# A nanobody against an acidic helical face of a YkoF domain protein

How does a binder hold on to a helical surface crowded with glutamates? Carboxylates are well solvated in water, so covering them has a cost, and the nonpolar groups among them are scattered. This is the problem posed by a site on the thiamin/hydroxymethyl pyrimidine-binding YkoF putative domain-containing protein from Clostridiaceae.

Target sequence: MHPVPKAPLTSCEITYFPIDAKNYLEDIDKVLEIIKSYPVTVEIGILSTTIQGSSKEIFGLLQEIYHTMDEENCNFTISVMLSNICGCDP

Starting nanobody: DVQLVESGGGVVQPGGSLRLSCVASGYIDGIYAMGWYRQAPGKEREKVAHINPHGLADYADSAKGRFTISRDESKNTVYLQMNSLRPEDTAAYYCRARKYGEDEPYWGQGTLVTVSS

The predicted pose of the binder on its target:
Amino acid sequence: MHPVPKAPLTSCEITYFPIDAKNYLEDIDKVLEIIKSYPVTVEIGILSTTIQGSSKEIFGLLQEIYHTMDEENCNFTISVMLSNICGCDP
Amino acid sequence: DVQLVESGGGVVQPGGSLRLSCVASGYIDGIYAMGWYRQAPGKEREKVAHINPHGLADYADSAKGRFTISRDESKNTVYLQMNSLRPEDTAAYYCRARKYGEDEPYWGQGTLVTVSS
Repeated sequence: MHPVPKAPLTSCEITYFPIDAKNYLEDIDKVLEIIKSYPVTVEIGILSTTIQGSSKEIFGLLQEIYHTMDEENCNFTISVMLSNICGCDP
Repeated sequence: DVQLVESGGGVVQPGGSLRLSCVASGYIDGIYAMGWYRQAPGKEREKVAHINPHGLADYADSAKGRFTISRDESKNTVYLQMNSLRPEDTAAYYCRARKYGEDEPYWGQGTLVTVSS
């Protein structure tokens, strides 16, 4: 009757907004390199980046982005939407 | 607690090389990033290199092309290979580690690197 439980995935939509950066593209590229280094599924869109993976990896990469850019004295805003609904039934 | 122990510092001539090691011990589960910082006398501590849990390395501009960070996860050890050393690289070098869910990093006691004729 009910679907078989499957491993949970976390969906994340992230947008990184550099503020008063000398080279906005370099800051964005650094954030994307961090995201790409994690074992997650990544779709880079025009307005945002969509990420799917375990919650552990997603919260880990979010923490790394924040600390890395903050320690480089970058000013930024990060928009994050998290969901535990993936819509991926067998 | 995490304990970080650095080794490999010493005195070298300009153009020389050194390899620093940092061994992490104690409650090391959850360490996700390790790296090297340095502090010259009278200056603020600055990042040299950092490596994330998936092997992505990040270098300060002053280190790019001369220094290489690497990690041996089987030994909980991070290395900094320093080539083409200059007098301005003279500093105390500190290992740093970060754990998931903790705001404050862990620091080693430091190892001294002196580059002089």

The structures here are predicted, and every effect comes from comparing modelled interfaces, with nothing measured. Numbering runs sequentially along each chain and follows no antibody scheme. Swaps are always in the binder, and each variant is compared with the parent, meaning the best design so far.

On the target, one helix carries K30, E33, I34 and S37, followed by a loop with Y38 and P39. Another helix runs from E57 to E72.

## CDR2 and CDR3 along the helices

L56→I + R96→Q is predicted to be strongly deleterious. In the parent, CDR2's L56 lies against target E33, I34 and S37, while CDR3's R96 forms a salt bridge with target E71. Isoleucine moves the branch toward the backbone, and glutamine removes the charge. No reliable binding pose emerges, so the blame cannot be divided.

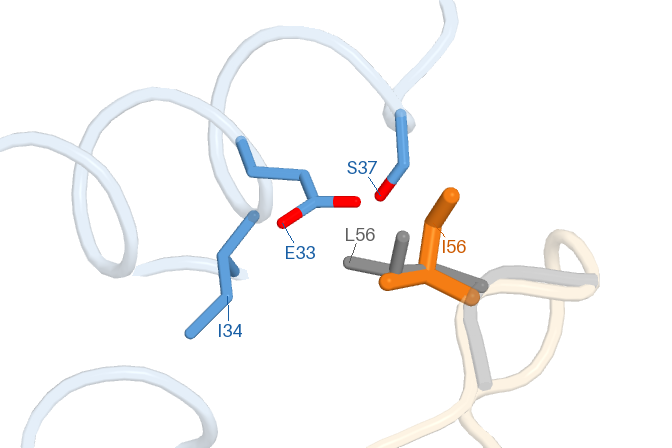
L56→I beside target E33, I34 and S37, with the old side chain gray, the new one orange and target residues blue. These views use one predicted model apiece and draw its polar contacts as dashes; only those that persist from model to model count as bonds in the text.

H54→N + Y100→F scores below the parent. CDR2's H54 touches target S37, Y38 and P39 and hydrogen-bonds to E57, whereas the smaller asparagine reaches only S37, bonding to its backbone. In CDR3, phenylalanine rests on target G60 just as tyrosine does. The visible loss is at 54, but the missing hydroxyl at 100 could also matter.

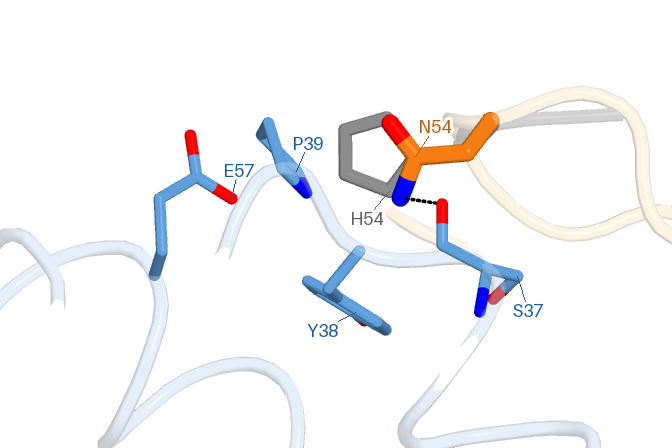
H54→N with target S37, Y38, P39 and E57.

Predicted affinity is lower for R96→I + R98→Q. These CDR3 arginines pair with target E71, and R98 also leans on target H67. I96 makes no lasting contact and Q98 only grazes H67. A new backbone hydrogen bond from binder K99 to target Q63 does not compensate, which suggests that E71 needs a positive partner.

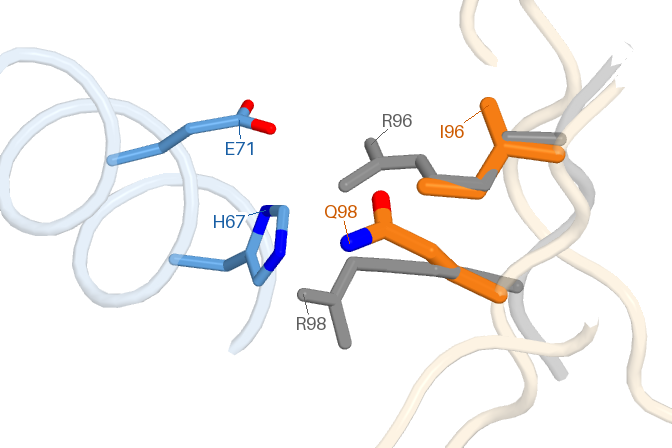
R96→I and R98→Q with target H67 and E71.

E102→S is predicted to be neutral. This CDR3 glutamate only brushes target Q63, and serine has no steady contact. Removing a negative charge apparently gains little this far out on the rim. The starting design remains the parent.

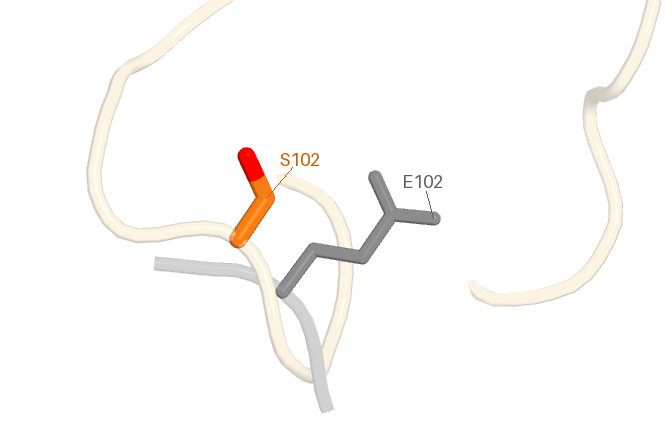
E102→S, with no target residue close enough to be drawn.

## The patch around target S37 and E64

Y32→F + N52→S scores far below the parent. CDR1's Y32 ordinarily sits against target Q63. CDR2's N52 lies on target E64 and hydrogen-bonds to it and to S37, linking the helices. Serine may be too short to do this, but the variant has no dependable pose to inspect, and Y32 loses its hydroxyl at the same time.

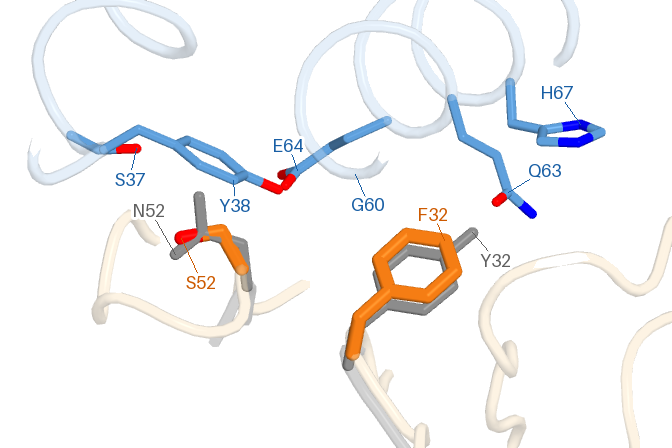
Y32→F and N52→S with target S37, Y38, G60, Q63, E64 and H67.

With Y32→F + L56→E, predicted affinity is much lower. F32 still meets target Q63 and adds E64. Binder E56, however, trades leucine's contact with target I34 for a carboxylate close to target E33, and framework Y37 loses its hydrogen bond to target E71. Charge repulsion is a plausible cause, though neither swap is isolated.

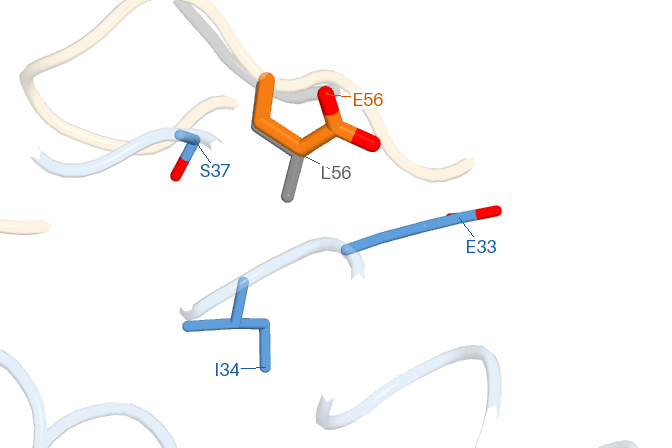
L56→E beside target E33, I34 and S37.

N52→K + D103→S is predicted to be severely deleterious. Lysine might seem a natural partner for target E64, but it is longer than asparagine and cannot accept a hydrogen bond. The complex cannot be placed with confidence. CDR3's D103 only skims target H67 in the parent, so suspicion falls mainly on position 52.

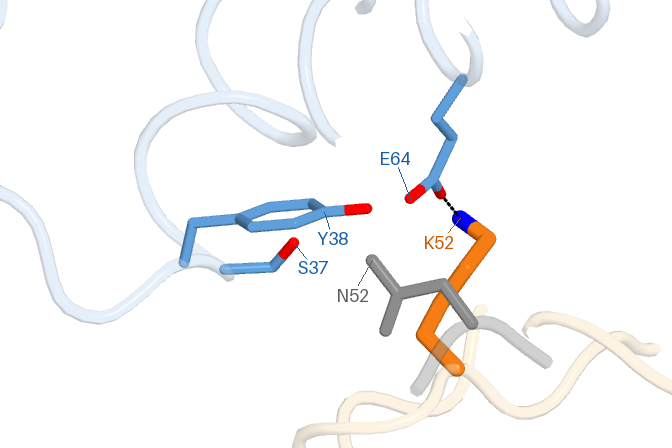
N52→K with target S37, Y38 and E64.

On its own, N52→V scores far below the parent. Again no trustworthy pose appears, and here one swap is responsible. Valine is close to asparagine in size, but it branches earlier and cannot hydrogen-bond to target S37 or E64. The amide's shape and polarity together seem to be what this spot needs.

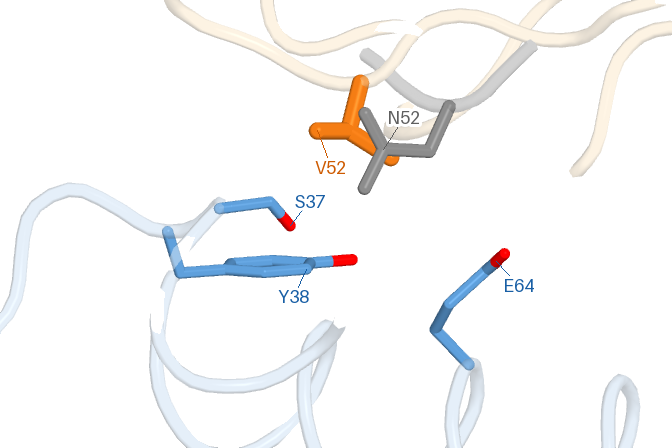
N52→V with target S37, Y38 and E64.

L56→N is predicted to be deleterious. Asparagine has roughly leucine's outline, yet it makes only glancing contact with target E33, I34 and S37. Binder Y100 gains a hydrogen bond to target Y38, which is not enough. A nonpolar side chain probably suits I34 and the aliphatic stem of E33 better than an amide does.

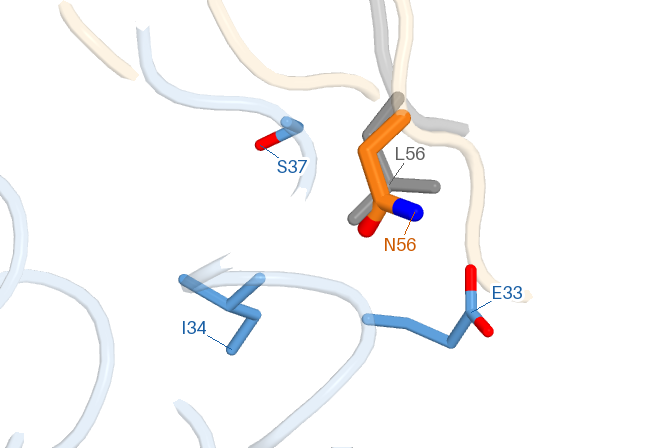
L56→N beside target E33, I34 and S37.

Predicted affinity is lower with N52→R + H54→R. The charges do find partners: R52 bridges to target E64, keeps the hydrogen bond to S37 and touches I34, while R54 bridges to target E57 but leaves P39. Binder K99 and Y100 also gain contacts. Meanwhile, binder L56 comes away from target E33 and I34. The long arginines may crowd it out, so new salt bridges need not add up to a better interface.

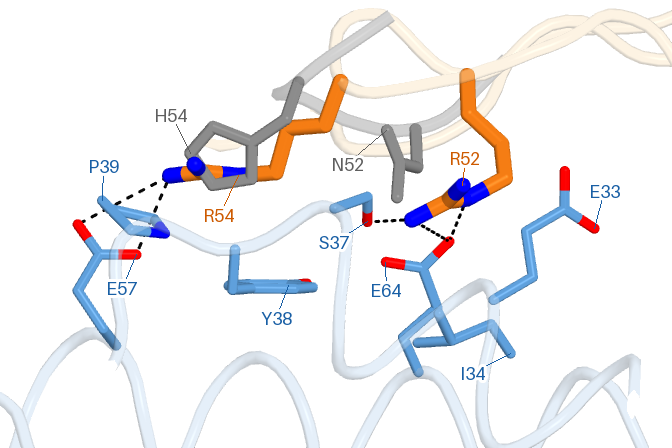
N52→R and H54→R with target E33, I34, S37, Y38, P39, E57 and E64.

L56→F + Y100→F also scores below the parent. F56 covers target E33 and I34 but loses S37, and F100 stays on target G60. A flat ring may fit less well than leucine, or the tyrosine hydroxyl may be missed. The parent is still the starting design.

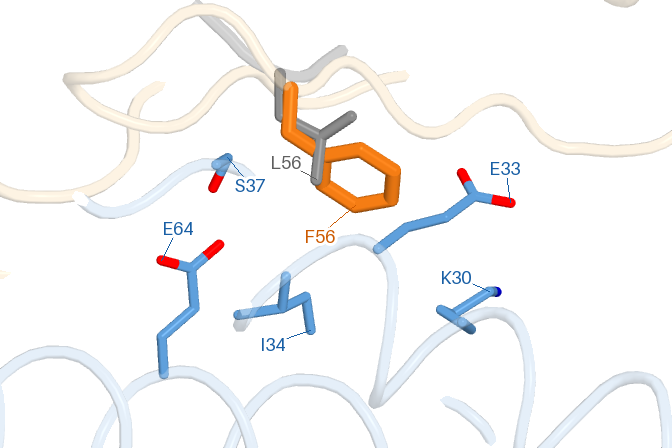
L56→F with target K30, E33, I34, S37 and E64.

## Target Y38, Q63 and the binder's loop tips

P53→K is predicted to be beneficial and becomes the new parent. The CDR2 proline makes faint contact with target Y38 and E64, and the lysine is similarly tentative with Y38 and E57. Elsewhere, binder Y100 gains a hydrogen bond to target Y38 and binder R98 settles against E71, while binder Y32 leaves Q63 and Y37 loses its bond to E71. Lysine's own contacts hardly explain the gain. A freer backbone or a positive charge near E57 could contribute.

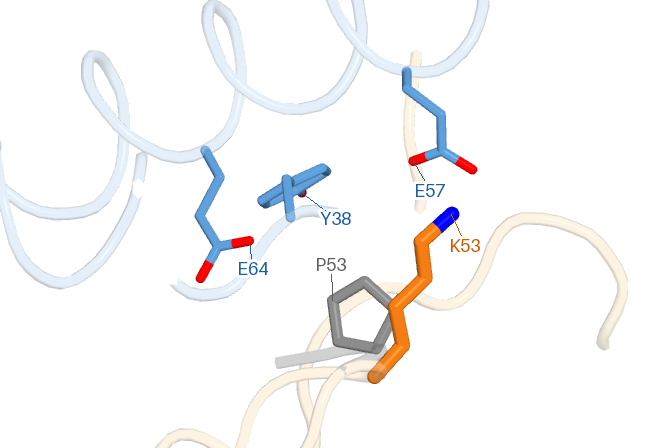
P53→K with target Y38, E57 and E64.

Y32→E + Y100→L scores level with the parent and is not kept. Binder Y32, now lying on target E64, gives way to a glutamate that grazes Y38 and G60. L100 holds target Q63 but drops G60 and the hydrogen bond to Y38. Binder R98 fits less closely against E71, while binder Y37 and K99 gain hydrogen bonds to E71 and Q63. These changes may cancel, and neither tyrosine looks indispensable here.

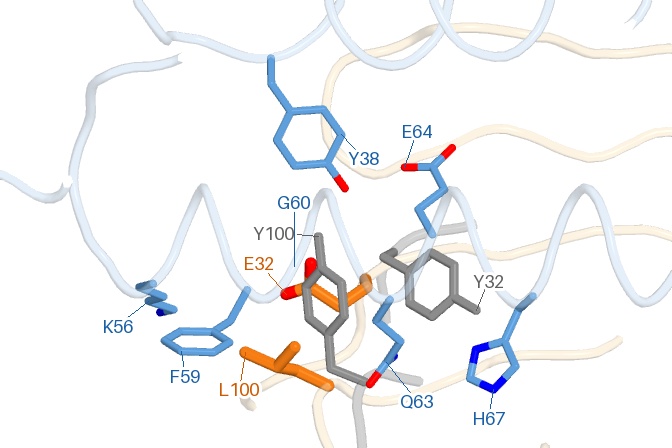
Y32→E and Y100→L with target Y38, K56, F59, G60, Q63, E64 and H67.

Predicted affinity is lower for G101→S + D103→L. Serine keeps glycine's backbone hydrogen bond to target Q63, and leucine is as marginal at target H67 as aspartate is. Binder Y37 regains its bond to target E71 as R98 loosens against it. These small shifts do not clearly account for the drop.

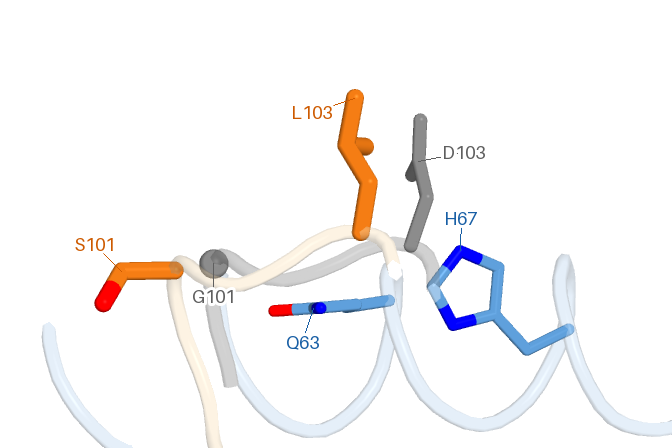
G101→S and D103→L with target Q63 and H67.

H54→N + G101→W scores above the parent, and both swaps are carried forward. Tryptophan preserves the backbone bond to target Q63 and lays its broad ring against F59 and Q63, covering surface that glycine cannot reach. N54 again exchanges histidine's wider footprint for contact with target S37 and its backbone, while binder K53 moves onto target Y38. Since H54→N also appears in a lower-scoring variant, tryptophan is the tempting explanation. However, the parent and the accompanying swap both differ, so the credit stays shared.

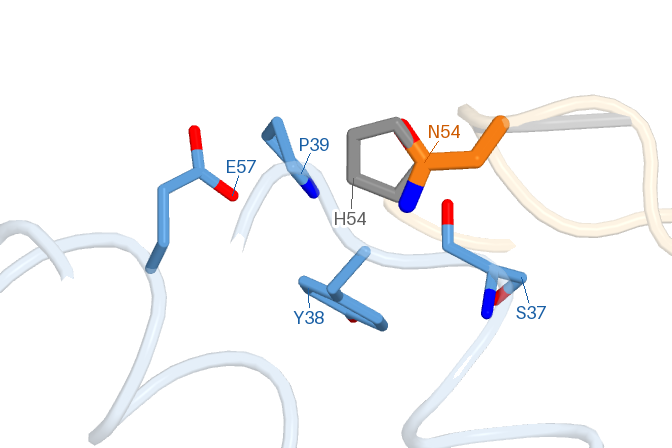
H54→N with target S37, Y38, P39 and E57.

R98→W + Y100→T is predicted to be strongly deleterious. W98 keeps contact with target H67 but cannot replace the salt bridge to E71. The short T100 gives up target Y38 and G60 and scarcely reaches Q63, from which binder W101's ring also withdraws. New contacts from binder Y32 and Y37 do not rescue it. Lost charge pairing and a thinner CDR3 surface probably both contribute.

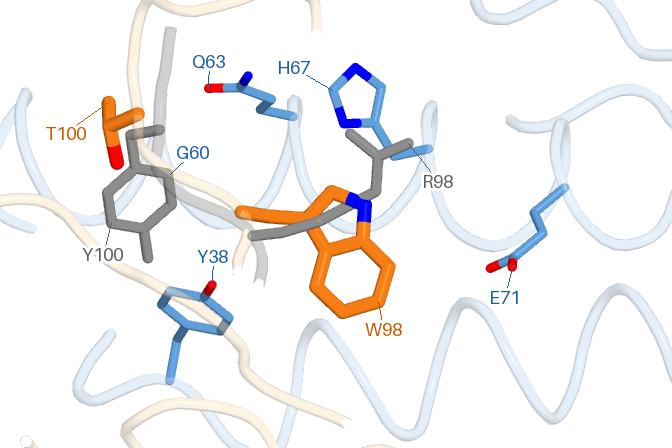
R98→W and Y100→T with target Y38, G60, Q63, H67 and E71.

## The face around target T68

Predicted affinity is higher with A33→R + A57→K, which becomes the parent. Neither alanine has a stable target contact. From CDR1, R33 now reaches across to hydrogen-bond with target T68 and form a salt bridge with E71. CDR2's K57 still has no regular partner. The contacts point to arginine, although lysine could help through general attraction to the acidic surface, and the swaps are not tested separately.

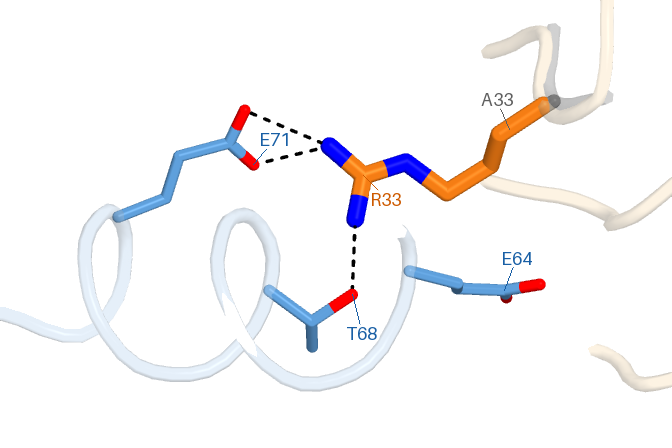
A33→R with target E64, T68 and E71.

N52→L + Y100→R scores far below the parent. L52 touches target I34 and T68 but gives up the hydrogen bonds to S37 and E64. R100 leaves target G60 and Q63 to lie against Y38 and pair with E57. The whole pose shifts: binder R33 loses T68 and picks up E72, binder K47 loses its salt bridge to E72, and binder K53 leaves Y38. This fits the idea that N52 holds the nanobody in register, though R100 may also pull it away.

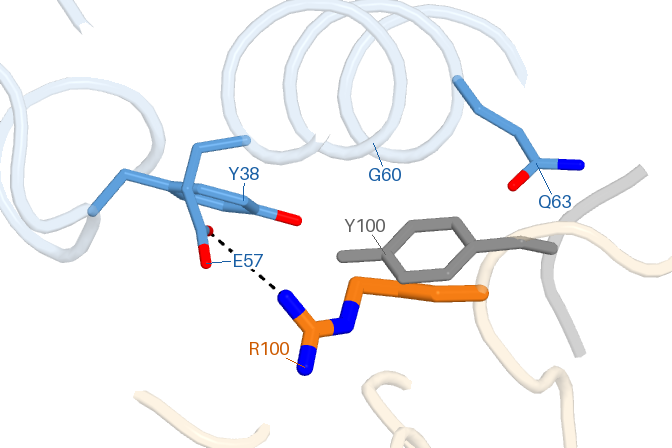
Y100→R with target Y38, E57, G60 and Q63.

## The whole interface

The best design combines A33→R + P53→K + H54→N + A57→K + G101→W. It scores far above the start, and its interface is predicted with confidence. In this model, binder K53 also forms a salt bridge with target E57.

Final nanobody: DVQLVESGGGVVQPGGSLRLSCVASGYIDGIYRMGWYRQAPGKEREKVAHINKNGLKDYADSAKGRFTISRDESKNTVYLQMNSLRPEDTAAYYCRARKYWEDEPYWGQGTLVTVSS

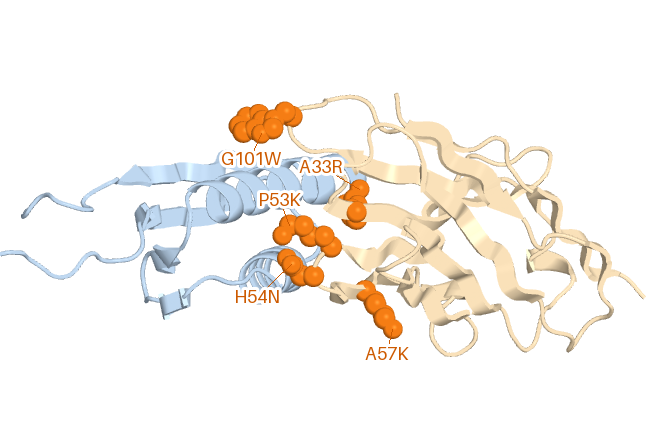
The final complex, with the target pale blue, the binder pale orange and side chains that differ from the start shown as orange spheres.

## What this target wants

The predictions favor asparagine at binder position 52, linking target S37 and E64, and leucine at 56, covering target E33, I34 and S37. Every variant that replaces either one scores lower, and both positions have a single swap to support this.

They also favor positive side chains that reach the target's glutamates without disturbing that core: arginines at 33, 96 and 98 around E71, and lysine at 53 near E57. Binder K47 and D58 pair with target E72 and K30 in the model, but neither is varied.

At the CDR3 tip, the favored arrangement is tryptophan at 101 against target F59 and Q63, seen together with asparagine at 54. Tyrosine at 100 spans target Y38, G60 and Q63, although leucine is tolerated there alongside Y32→E. Position 102 accepts serine with no predicted cost.

The predictions argue against removing the arginines facing E71, putting an acid or amide at 56, or replacing N52, even with a residue that offers a salt bridge.